Scientist: The target is a universal stress protein from Planctomycetia: MSLFTGKALVVPWDFSEMSQASLQKAIDCVDDPSLIRVVHVATLPPAGEPGVLWGTVTEDSIAEHCQESFAKYCQGKPGYDRVTFTTLFGDPGSQITEYAENENAELIIISSHGHTGLAHLFIGSVAERVVRLAHCPVLVLRS

The starting design is a 69-residue minibinder: PPKIKGWKPVPPSDAPPDPDVLLYNYGEDGNLAVSQVLPDGRVRVPGEMDPDDEDDEPVPPEPQTFVRQ

Predicted complex (target, then binder):
């Protein structure tokens, strides 16, 4: 597929059916799934919640749970065992685009709810922020 | 005709674009470009689009097709 030149692809992931479709699109588009960088942006619970206060909920523990959930999703799916998965924390739009820049990604593949026109995305959506912030092309799938 | 950074123009294709996929990229002029994606991964930039308007049909007097360099 001539959209790709053998560099990294970034696939934002939030465990939804939409993000599953984005990953499948990436898998279908490349010859080498090891080019695919799946990234999840998680949120820490507020500092007042019991798990955070007692040190049992941390960025590391959240990232470990997300990795385990992603690995379970990938079981038995051809090519999925070769993608990488990374959990980041913070604002999804800025974290995804900074990650893509740091990985020298040539493309971000993200899903969005419907399109109302060629230039229209839902205002405030993660897809809209990623499109505005990215330094590489963004492929948007309509779900 | 607009140029997309990192892409080169190629002859037009008659293949229908994927209706569920759009490519967003900033052009050399700093404006956001939206392209249709063809089955072989080439992209087609419609001529002058009016994204706010009554229907979603592009108005491409001179559609331009590109491949990734």
């Amino acid at each position: 597929m001539s959209l790709f030149t053998g560099k990294a692809l970034v696939v934002p992931w939030d465990f939804s059916e939409m993000s599953q479709a984005s990953l499948q699109k990436a898998i279908d588009c490349v010859d080498d799934p090891s080019l695919i960088r799946v990234v999840h942006v998680a949120t820490l619970p507020p500092a007042g919640e019991p798990g955070v206060l007692w040190g049992t909920v941390t960025e590391d523990s959240i990232a470990e749970h997300c990795q385990e959930s992603f690995a379970k999703y990938c079981q038995g799916k051809p090519g999925y065992d070769r993608v990488t998965f990374t959990t980041l924390f913070g604002d999804p739009g800025s974290q995804i685009t900074e990650y893509a820049e740091n990985e020298n990604a040539e493309l971000i593949i993200i899903s969005s709810h419907g399109h109302t026109g060629l230039a229209h995305l839902f205002i405030g959506s993660v897809a809209e922020r990623v499109v505005r912030l990215a330094h590489c092309p963004v492929l948007v799938l309509r779900s | 005709p607009p140029k997309i950074k990192g892409w080169k123009p190629v002859p037009p294709s008659d293949a229908p674009p994927d209706p569920d996929v759009l490519l967003y990229n900033y052009g050399e002029d700093g404006n956001l470009a939206v392209s249709q994606v063809l089955p072989d991964g080439r992209v087609r930039v419609p001529g002058e689009m009016d994204p706010d308007d009554e229907d979603d049909e592009p108005v491409p007097p001179e559609p331009q097709t590109f491949v990734r360099q």

Where do they meet?

Colleague: The binder's second strand pairs with the target strand running from Val138 to Arg142. Around it lie target Leu3, Glu106 and Pro137, a loop containing Leu118 and Leu121, and a helix bearing Val131 and Arg132. Every structure and outcome here is computed, not measured.

Scientist: Trial 1 makes G41Q and D52P in the binder. What happens?

Colleague: The backbone of Gly41 hydrogen-bonds to target Ser2, while Asp52, in a loop, has no lasting contact. Predicted binding is about the same, so neither substitution is kept. Gln41 rests against target Leu3, perhaps trading one small contact for another.

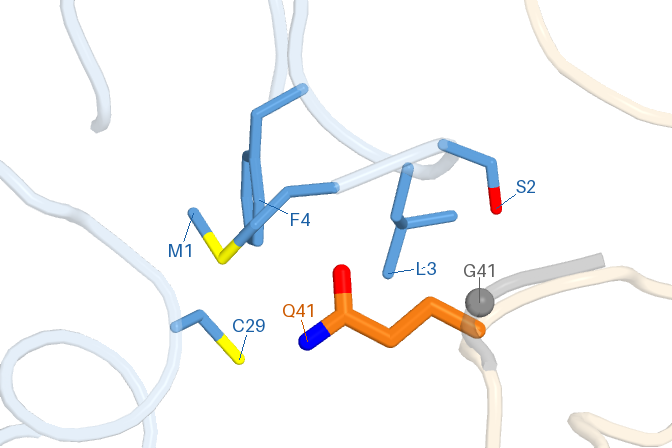
G41Q, with the old residue gray, the new orange, and target residues including Ser2 and Leu3 blue. These views use one predicted model apiece and draw its polar contacts as dashes; a bond that most other predictions lack is treated as absent in the text.

Scientist: And trial 2, D20N with N25A?

Colleague: Binder Asp20 shares a backbone hydrogen bond with target Arg142, and Asn25, on the pairing strand, touches target Pro137. The modelled interface improves, making this the best design so far. Both contacts persist, while binder Leu22 now reaches target Arg142 and binder Tyr24 bonds to the backbone of target Ala119. Alanine may suit the nonpolar proline ring better, but either substitution could be responsible.

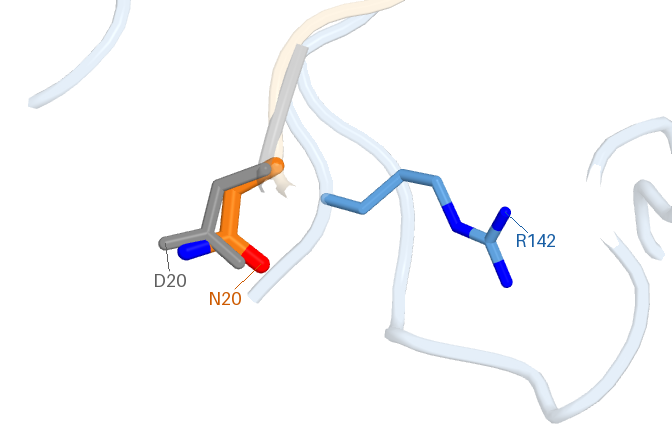
D20N beside target Arg142.

Scientist: Trial 3 combines L22N and D52N. What do the old residues touch?

Colleague: Binder Leu22 lies against target Leu118 and Arg142 and pairs with the backbone of Val140; binder Asp52 has no regular partner. The variant is predicted to bind far more weakly and is dropped. Asn22 preserves the backbone bond but loses the packing, probably because a small polar amide substitutes poorly for leucine's hydrocarbon.

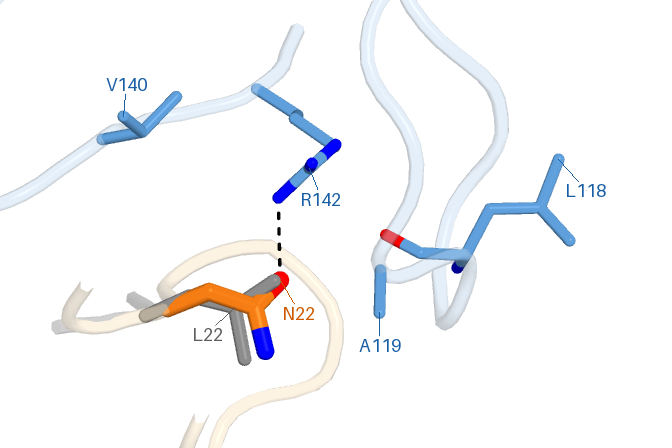
L22N among target Leu118, Ala119, Val140 and Arg142.

Scientist: What about Y26R and P46I in trial 4?

Colleague: Binder Tyr26 leans on target Arg132 and bonds to its backbone, while Pro46 grazes target Leu118. The modelled interaction gets stronger, and both substitutions carry forward. Arg26 bonds to the backbones of target Arg132 and Ala134; Ile46 makes no consistent contact. Elsewhere, binder Asp18 forms a salt bridge with target Lys25, and the backbones of binder Asp50 and Pro51 bond to target Arg132. These added polar contacts may explain the gain.

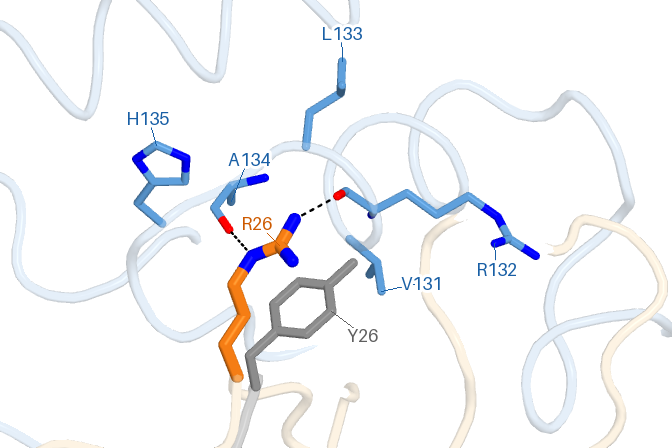
Y26R near target Arg132 and Ala134.

Scientist: Trial 5 brings W7F and P61V.

Colleague: Trp7, on the binder's first strand, touches target Leu3, and Pro61 sits in a loop without a stable target contact. Predicted binding is much stronger, so this becomes the best design so far. Phe7 still meets Leu3, and Val61 remains unengaged. Binder Leu23 gains target Leu3, binder Glu57 gains target His120, and binder Pro58 loses target Ala119. The smaller ring might let the surfaces settle together, but the contacts hardly explain so large a change.

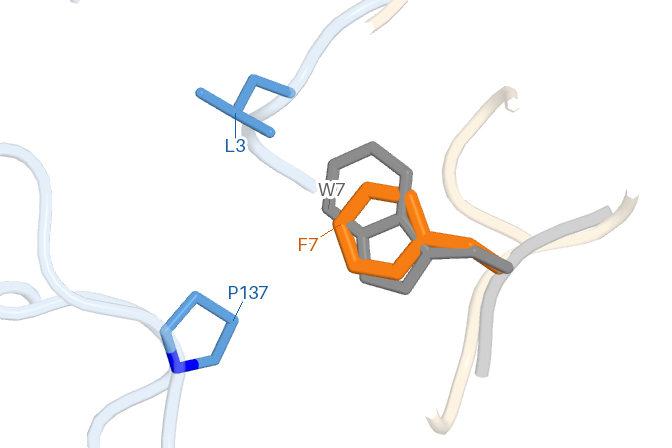
W7F with target Leu3 and Pro137.

Scientist: How does trial 6, L22F with Y24F, fare?

Colleague: Binder Leu22 now has only its backbone bond to target Val140. Tyr24 nestles against target Leu121, Val131 and Val140 and pairs with the backbone of Val138. The modelled interaction holds roughly level, and neither is kept. Phe22 adds packing with target Leu121 and Arg142. Phe24 retains tyrosine's contacts and adds target Phe122, suggesting that the hydroxyl is dispensable.

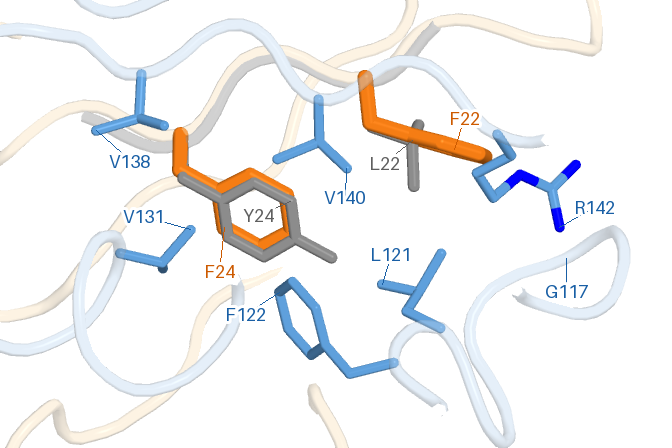
Y24F and L22F amid target Leu121, Phe122, Val131, Val140 and Arg142.

Scientist: And V21M with D40Y, in trial 7?

Colleague: Binder Val21 covers target Leu139 and Leu141, while Asp40 skims target Ser2. Predicted binding hardly moves, so the pair is set aside. Met21 also reaches target Lys25, and Tyr40 just brushes target Met1. Valine apparently covers this hydrophobic patch adequately.

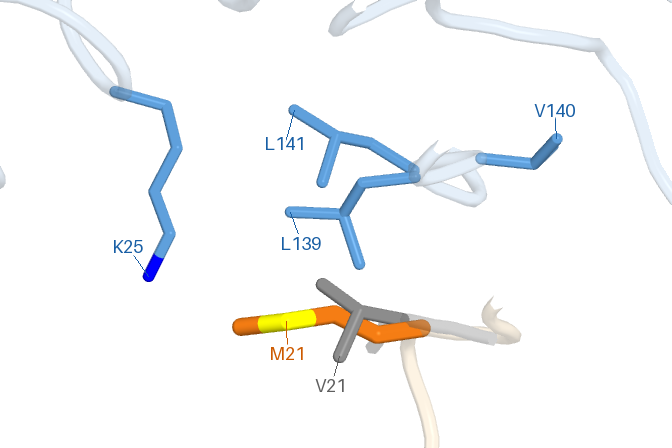
V21M beside target Lys25, Leu139 and Leu141.

Scientist: Trial 8 is P9R and E62P. Where are they?

Colleague: Pro9 is on the binder's first strand and Glu62 in a loop, neither in sustained contact with the target. The modelled interface is much as before, and the best design so far stands. The new residues find no partners either, which probably explains it.

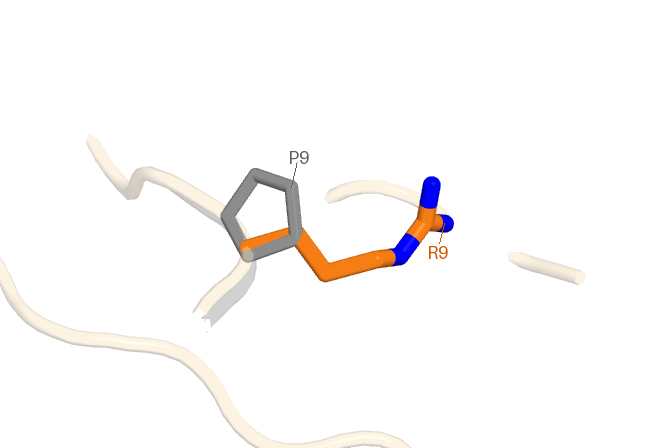
P9R, with no target residue close enough to draw.

Scientist: What do L32M and R68M do in trial 9?

Colleague: Binder Leu32 touches target Val131. Arg68, on the fifth strand, lies against target Leu3, Glu106 and Pro137, bonds to the backbones of the first two, and forms a salt bridge with Glu106. The modelled interface deteriorates, and both are discarded. Met32 still meets Val131, but Met68 keeps only the Leu3 packing. Losing arginine's charge and hydrogen-bond donors is the likely cost.

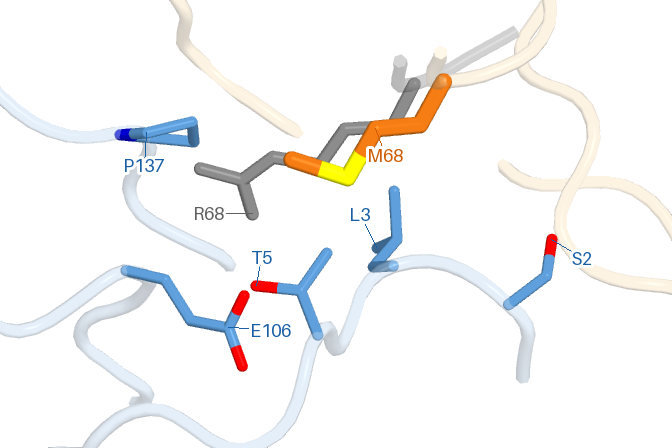
R68M near target Leu3, Glu106 and Pro137.

Scientist: Trial 10 pairs Y24L with R68F.

Colleague: Binder Tyr24 spans target Leu121, Val131 and Val140, and Arg68 has its polar network around target Glu106. Predicted binding is weaker, so neither stays. Of those three hydrophobic partners, Leu24 keeps only Val131. Phe68 touches target Leu3 and Pro137 without polar bonds, and binder Phe7 and Leu23 lose their hold on Leu3. Both substitutions plausibly contribute.

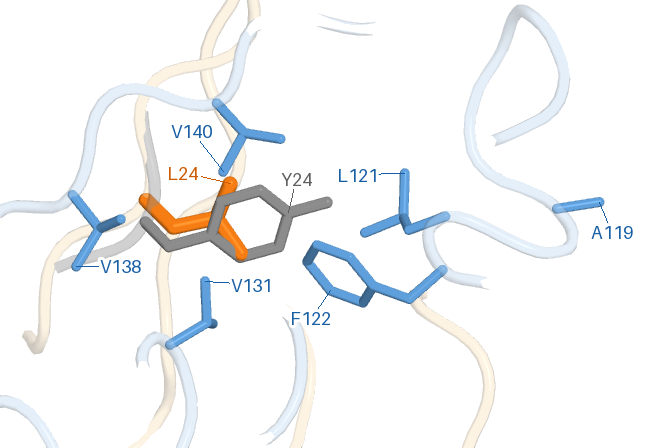
Y24L among target Leu121, Val131 and Val140.

Scientist: What comes of trial 11, R26Y and V34I?

Colleague: Binder Arg26 bonds to the backbones of target Arg132 and Ala134, and Val34 touches target Leu118. There is little change in predicted binding, and neither is adopted. Tyr26 exchanges the Ala134 bond for packing on Arg132, while Ile34 stays on Leu118. That cautions against crediting arginine alone for the gain in trial 4.

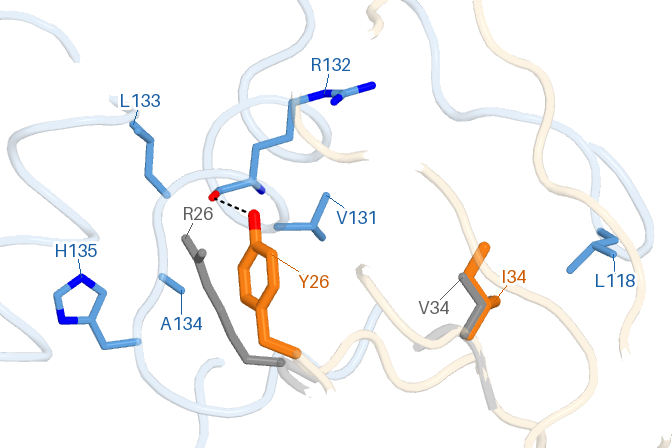
R26Y and V34I with target Leu118, Arg132 and Ala134.

Scientist: And trial 12, L32V with R42K?

Colleague: Binder Leu32 rests on target Val131; Arg42 has no persistent contact by now. The modelled interaction is about as strong, and the best design so far remains. Val32 only grazes Val131, and Lys42 stays free. Binder Met49 and Pro51 gain packing on target Arg132, possibly offsetting the shorter side chain.

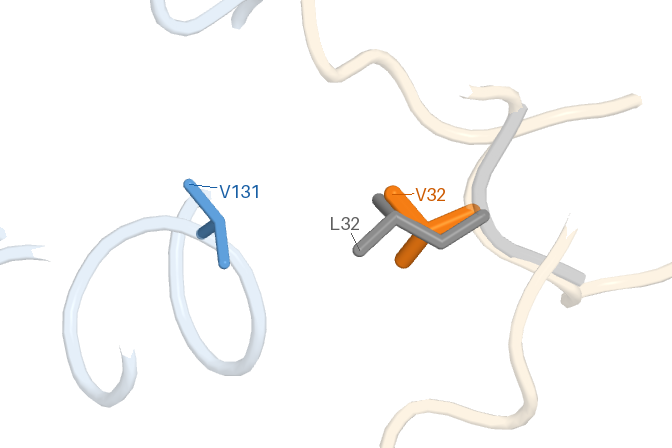
L32V beside target Val131.

Scientist: Trial 13 introduces M49F and V67E.

Colleague: Binder Met49 brushes target Arg132, and Val67 lacks a steady partner. The variant is predicted to bind about equally well and is not retained. Phe49 settles against Arg132 and Glu67 finds no partner, while binder Val34 loses target Leu118. The gains and losses may cancel.

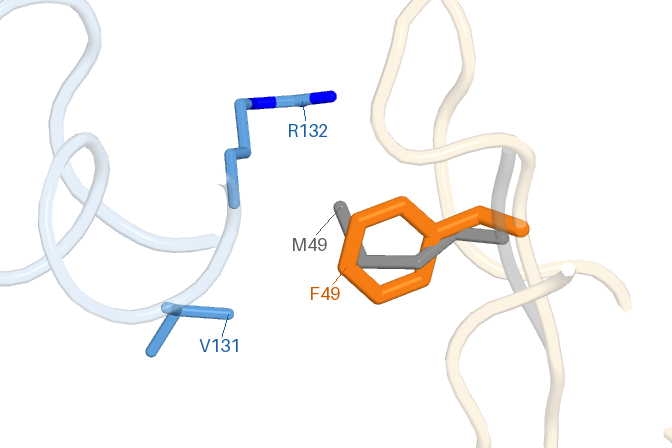
M49F near target Val131 and Arg132.

Scientist: What about V43M with M49E in trial 14?

Colleague: Both sit on the binder's fourth strand, Val43 just reaching target Leu3 and Met49 just reaching target Arg132. The modelled interaction gets weaker, so the pair is dropped. Met43 packs against Leu3, and Glu49 forms no salt bridge with Arg132. Binder Leu23, Arg26 and Val34 lose target Leu3, Ala134 and Leu118, respectively, suggesting that the substitutions disturb an existing fit.

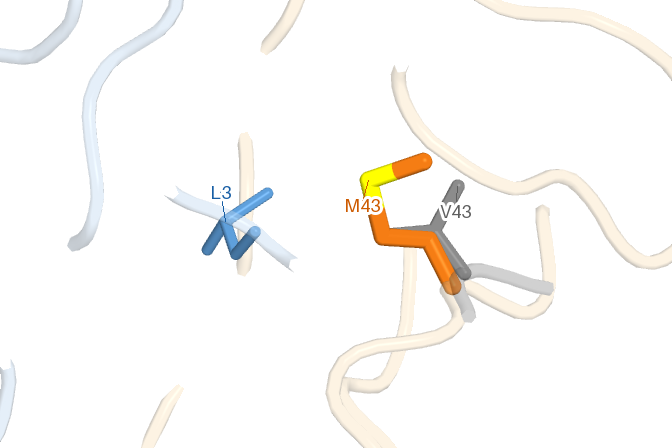
V43M beside target Leu3.

Scientist: Trial 15 makes Y24E and P51E. What follows?

Colleague: Binder Tyr24 occupies the hydrophobic patch around target Val131, and the Pro51 backbone bonds to target Arg132. The modelled interface deteriorates sharply, and both are rejected. Glu24 touches target Phe122, Val131 and Val140 but loses Leu121. Binder positions 50, 51 and 53 all lose their bonds to Arg132. Placing a charge among nonpolar groups is probably costly, and removing proline may also loosen the loop.

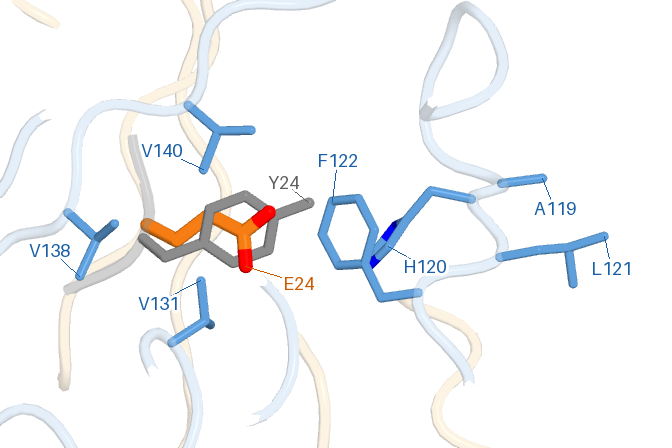
Y24E amid target Leu121, Phe122, Val131 and Val140.

Scientist: And D52Q with V59F, in trial 16?

Colleague: These binder loop residues are peripheral, Asp52 skimming target Arg132 and Val59 target Leu118. Predicted binding stays much the same, so neither carries forward. Their replacements touch just as lightly, which likely leaves their chemistry little to act on.

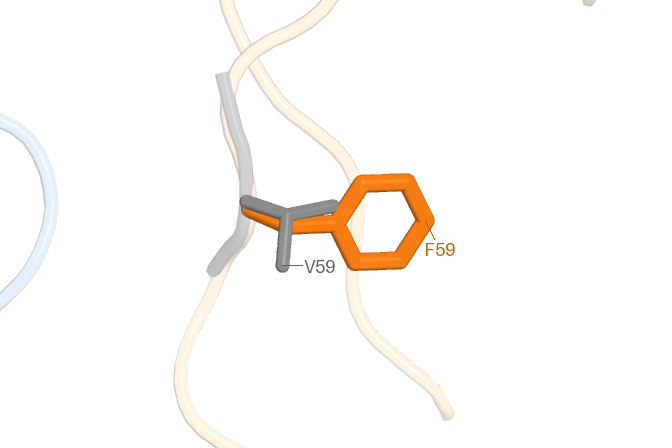
V59F, with no target residue near enough to be shown.

Scientist: Trial 17 tries N20R and A25V.

Colleague: Binder Asn20 pairs with the backbone of target Arg142, and Ala25 touches target Pro137. The modelled interface is comparable, leaving the best design so far in place. Both contacts survive, and Arg20 adds target Leu141. A backbone bond can presumably accommodate varied side chains, and valine keeps position 25 nonpolar.

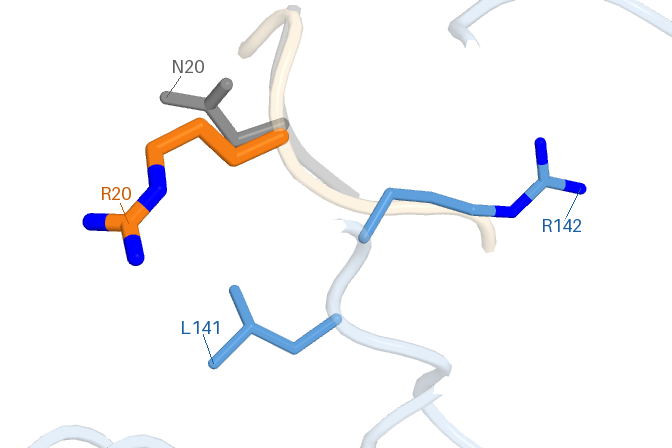
N20R beside target Leu141 and Arg142.

Scientist: How about trial 18, N20G and Y24R?

Colleague: Binder Asn20 has that same backbone bond, and Tyr24 contacts target Leu121, Val131 and Val140. Predicted binding is far weaker, and the variant is discarded. Both positions keep their backbone bonds, but Arg24 packs only against Val131. Charge again seems ill-suited to this patch, though glycine's flexibility could add to the loss.

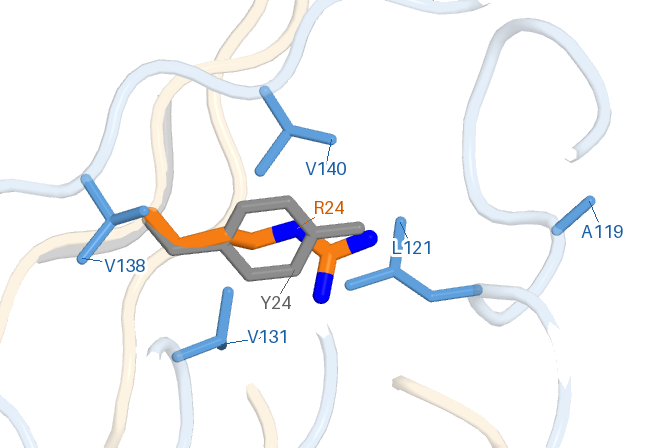
Y24R among target Leu121, Val131 and Val140.

Scientist: Which design is best overall?

Colleague: The one from trial 5, carrying W7F, D20N, N25A, Y26R, P46I and P61V: PPKIKGFKPVPPSDAPPDPNVLLYARGEDGNLAVSQVLPDGRVRVIGEMDPDDEDDEPVPVEPQTFVRQ

It is predicted to bind far more tightly than the starting design, with a confidently modelled interface.

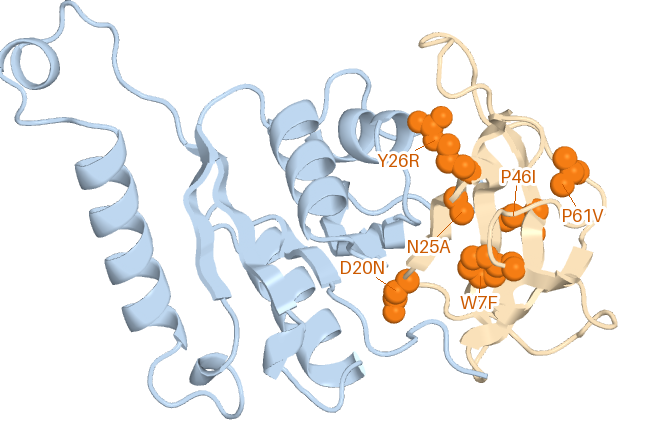
The final complex, with the target pale blue, the binder pale orange and side chains that differ from the start as orange spheres.

Scientist: So what does this target want from a binder?

Colleague: The predictions favor backbone pairing from binder positions 20, 22 and 24 to target Arg142, Val140 and Val138. They favor hydrophobic side chains at binder positions 21 to 23, an uncharged aromatic ring at 24, and probably a small nonpolar residue at 25. Around that strand, the best design places Phe7 on target Leu3, Arg68 against target Glu106, nonpolar residues at 32 and 34 on target Val131 and Leu118, and both Arg26 and a loop backbone against target Arg132. Tyrosine also appears acceptable at 26.

Because substitutions come in pairs, these individual preferences are inferences. The predictions argue against charge at binder position 24, a small polar residue at 22, and a hydrophobic replacement for Arg68, and they show little reward for extra bulk at the edges.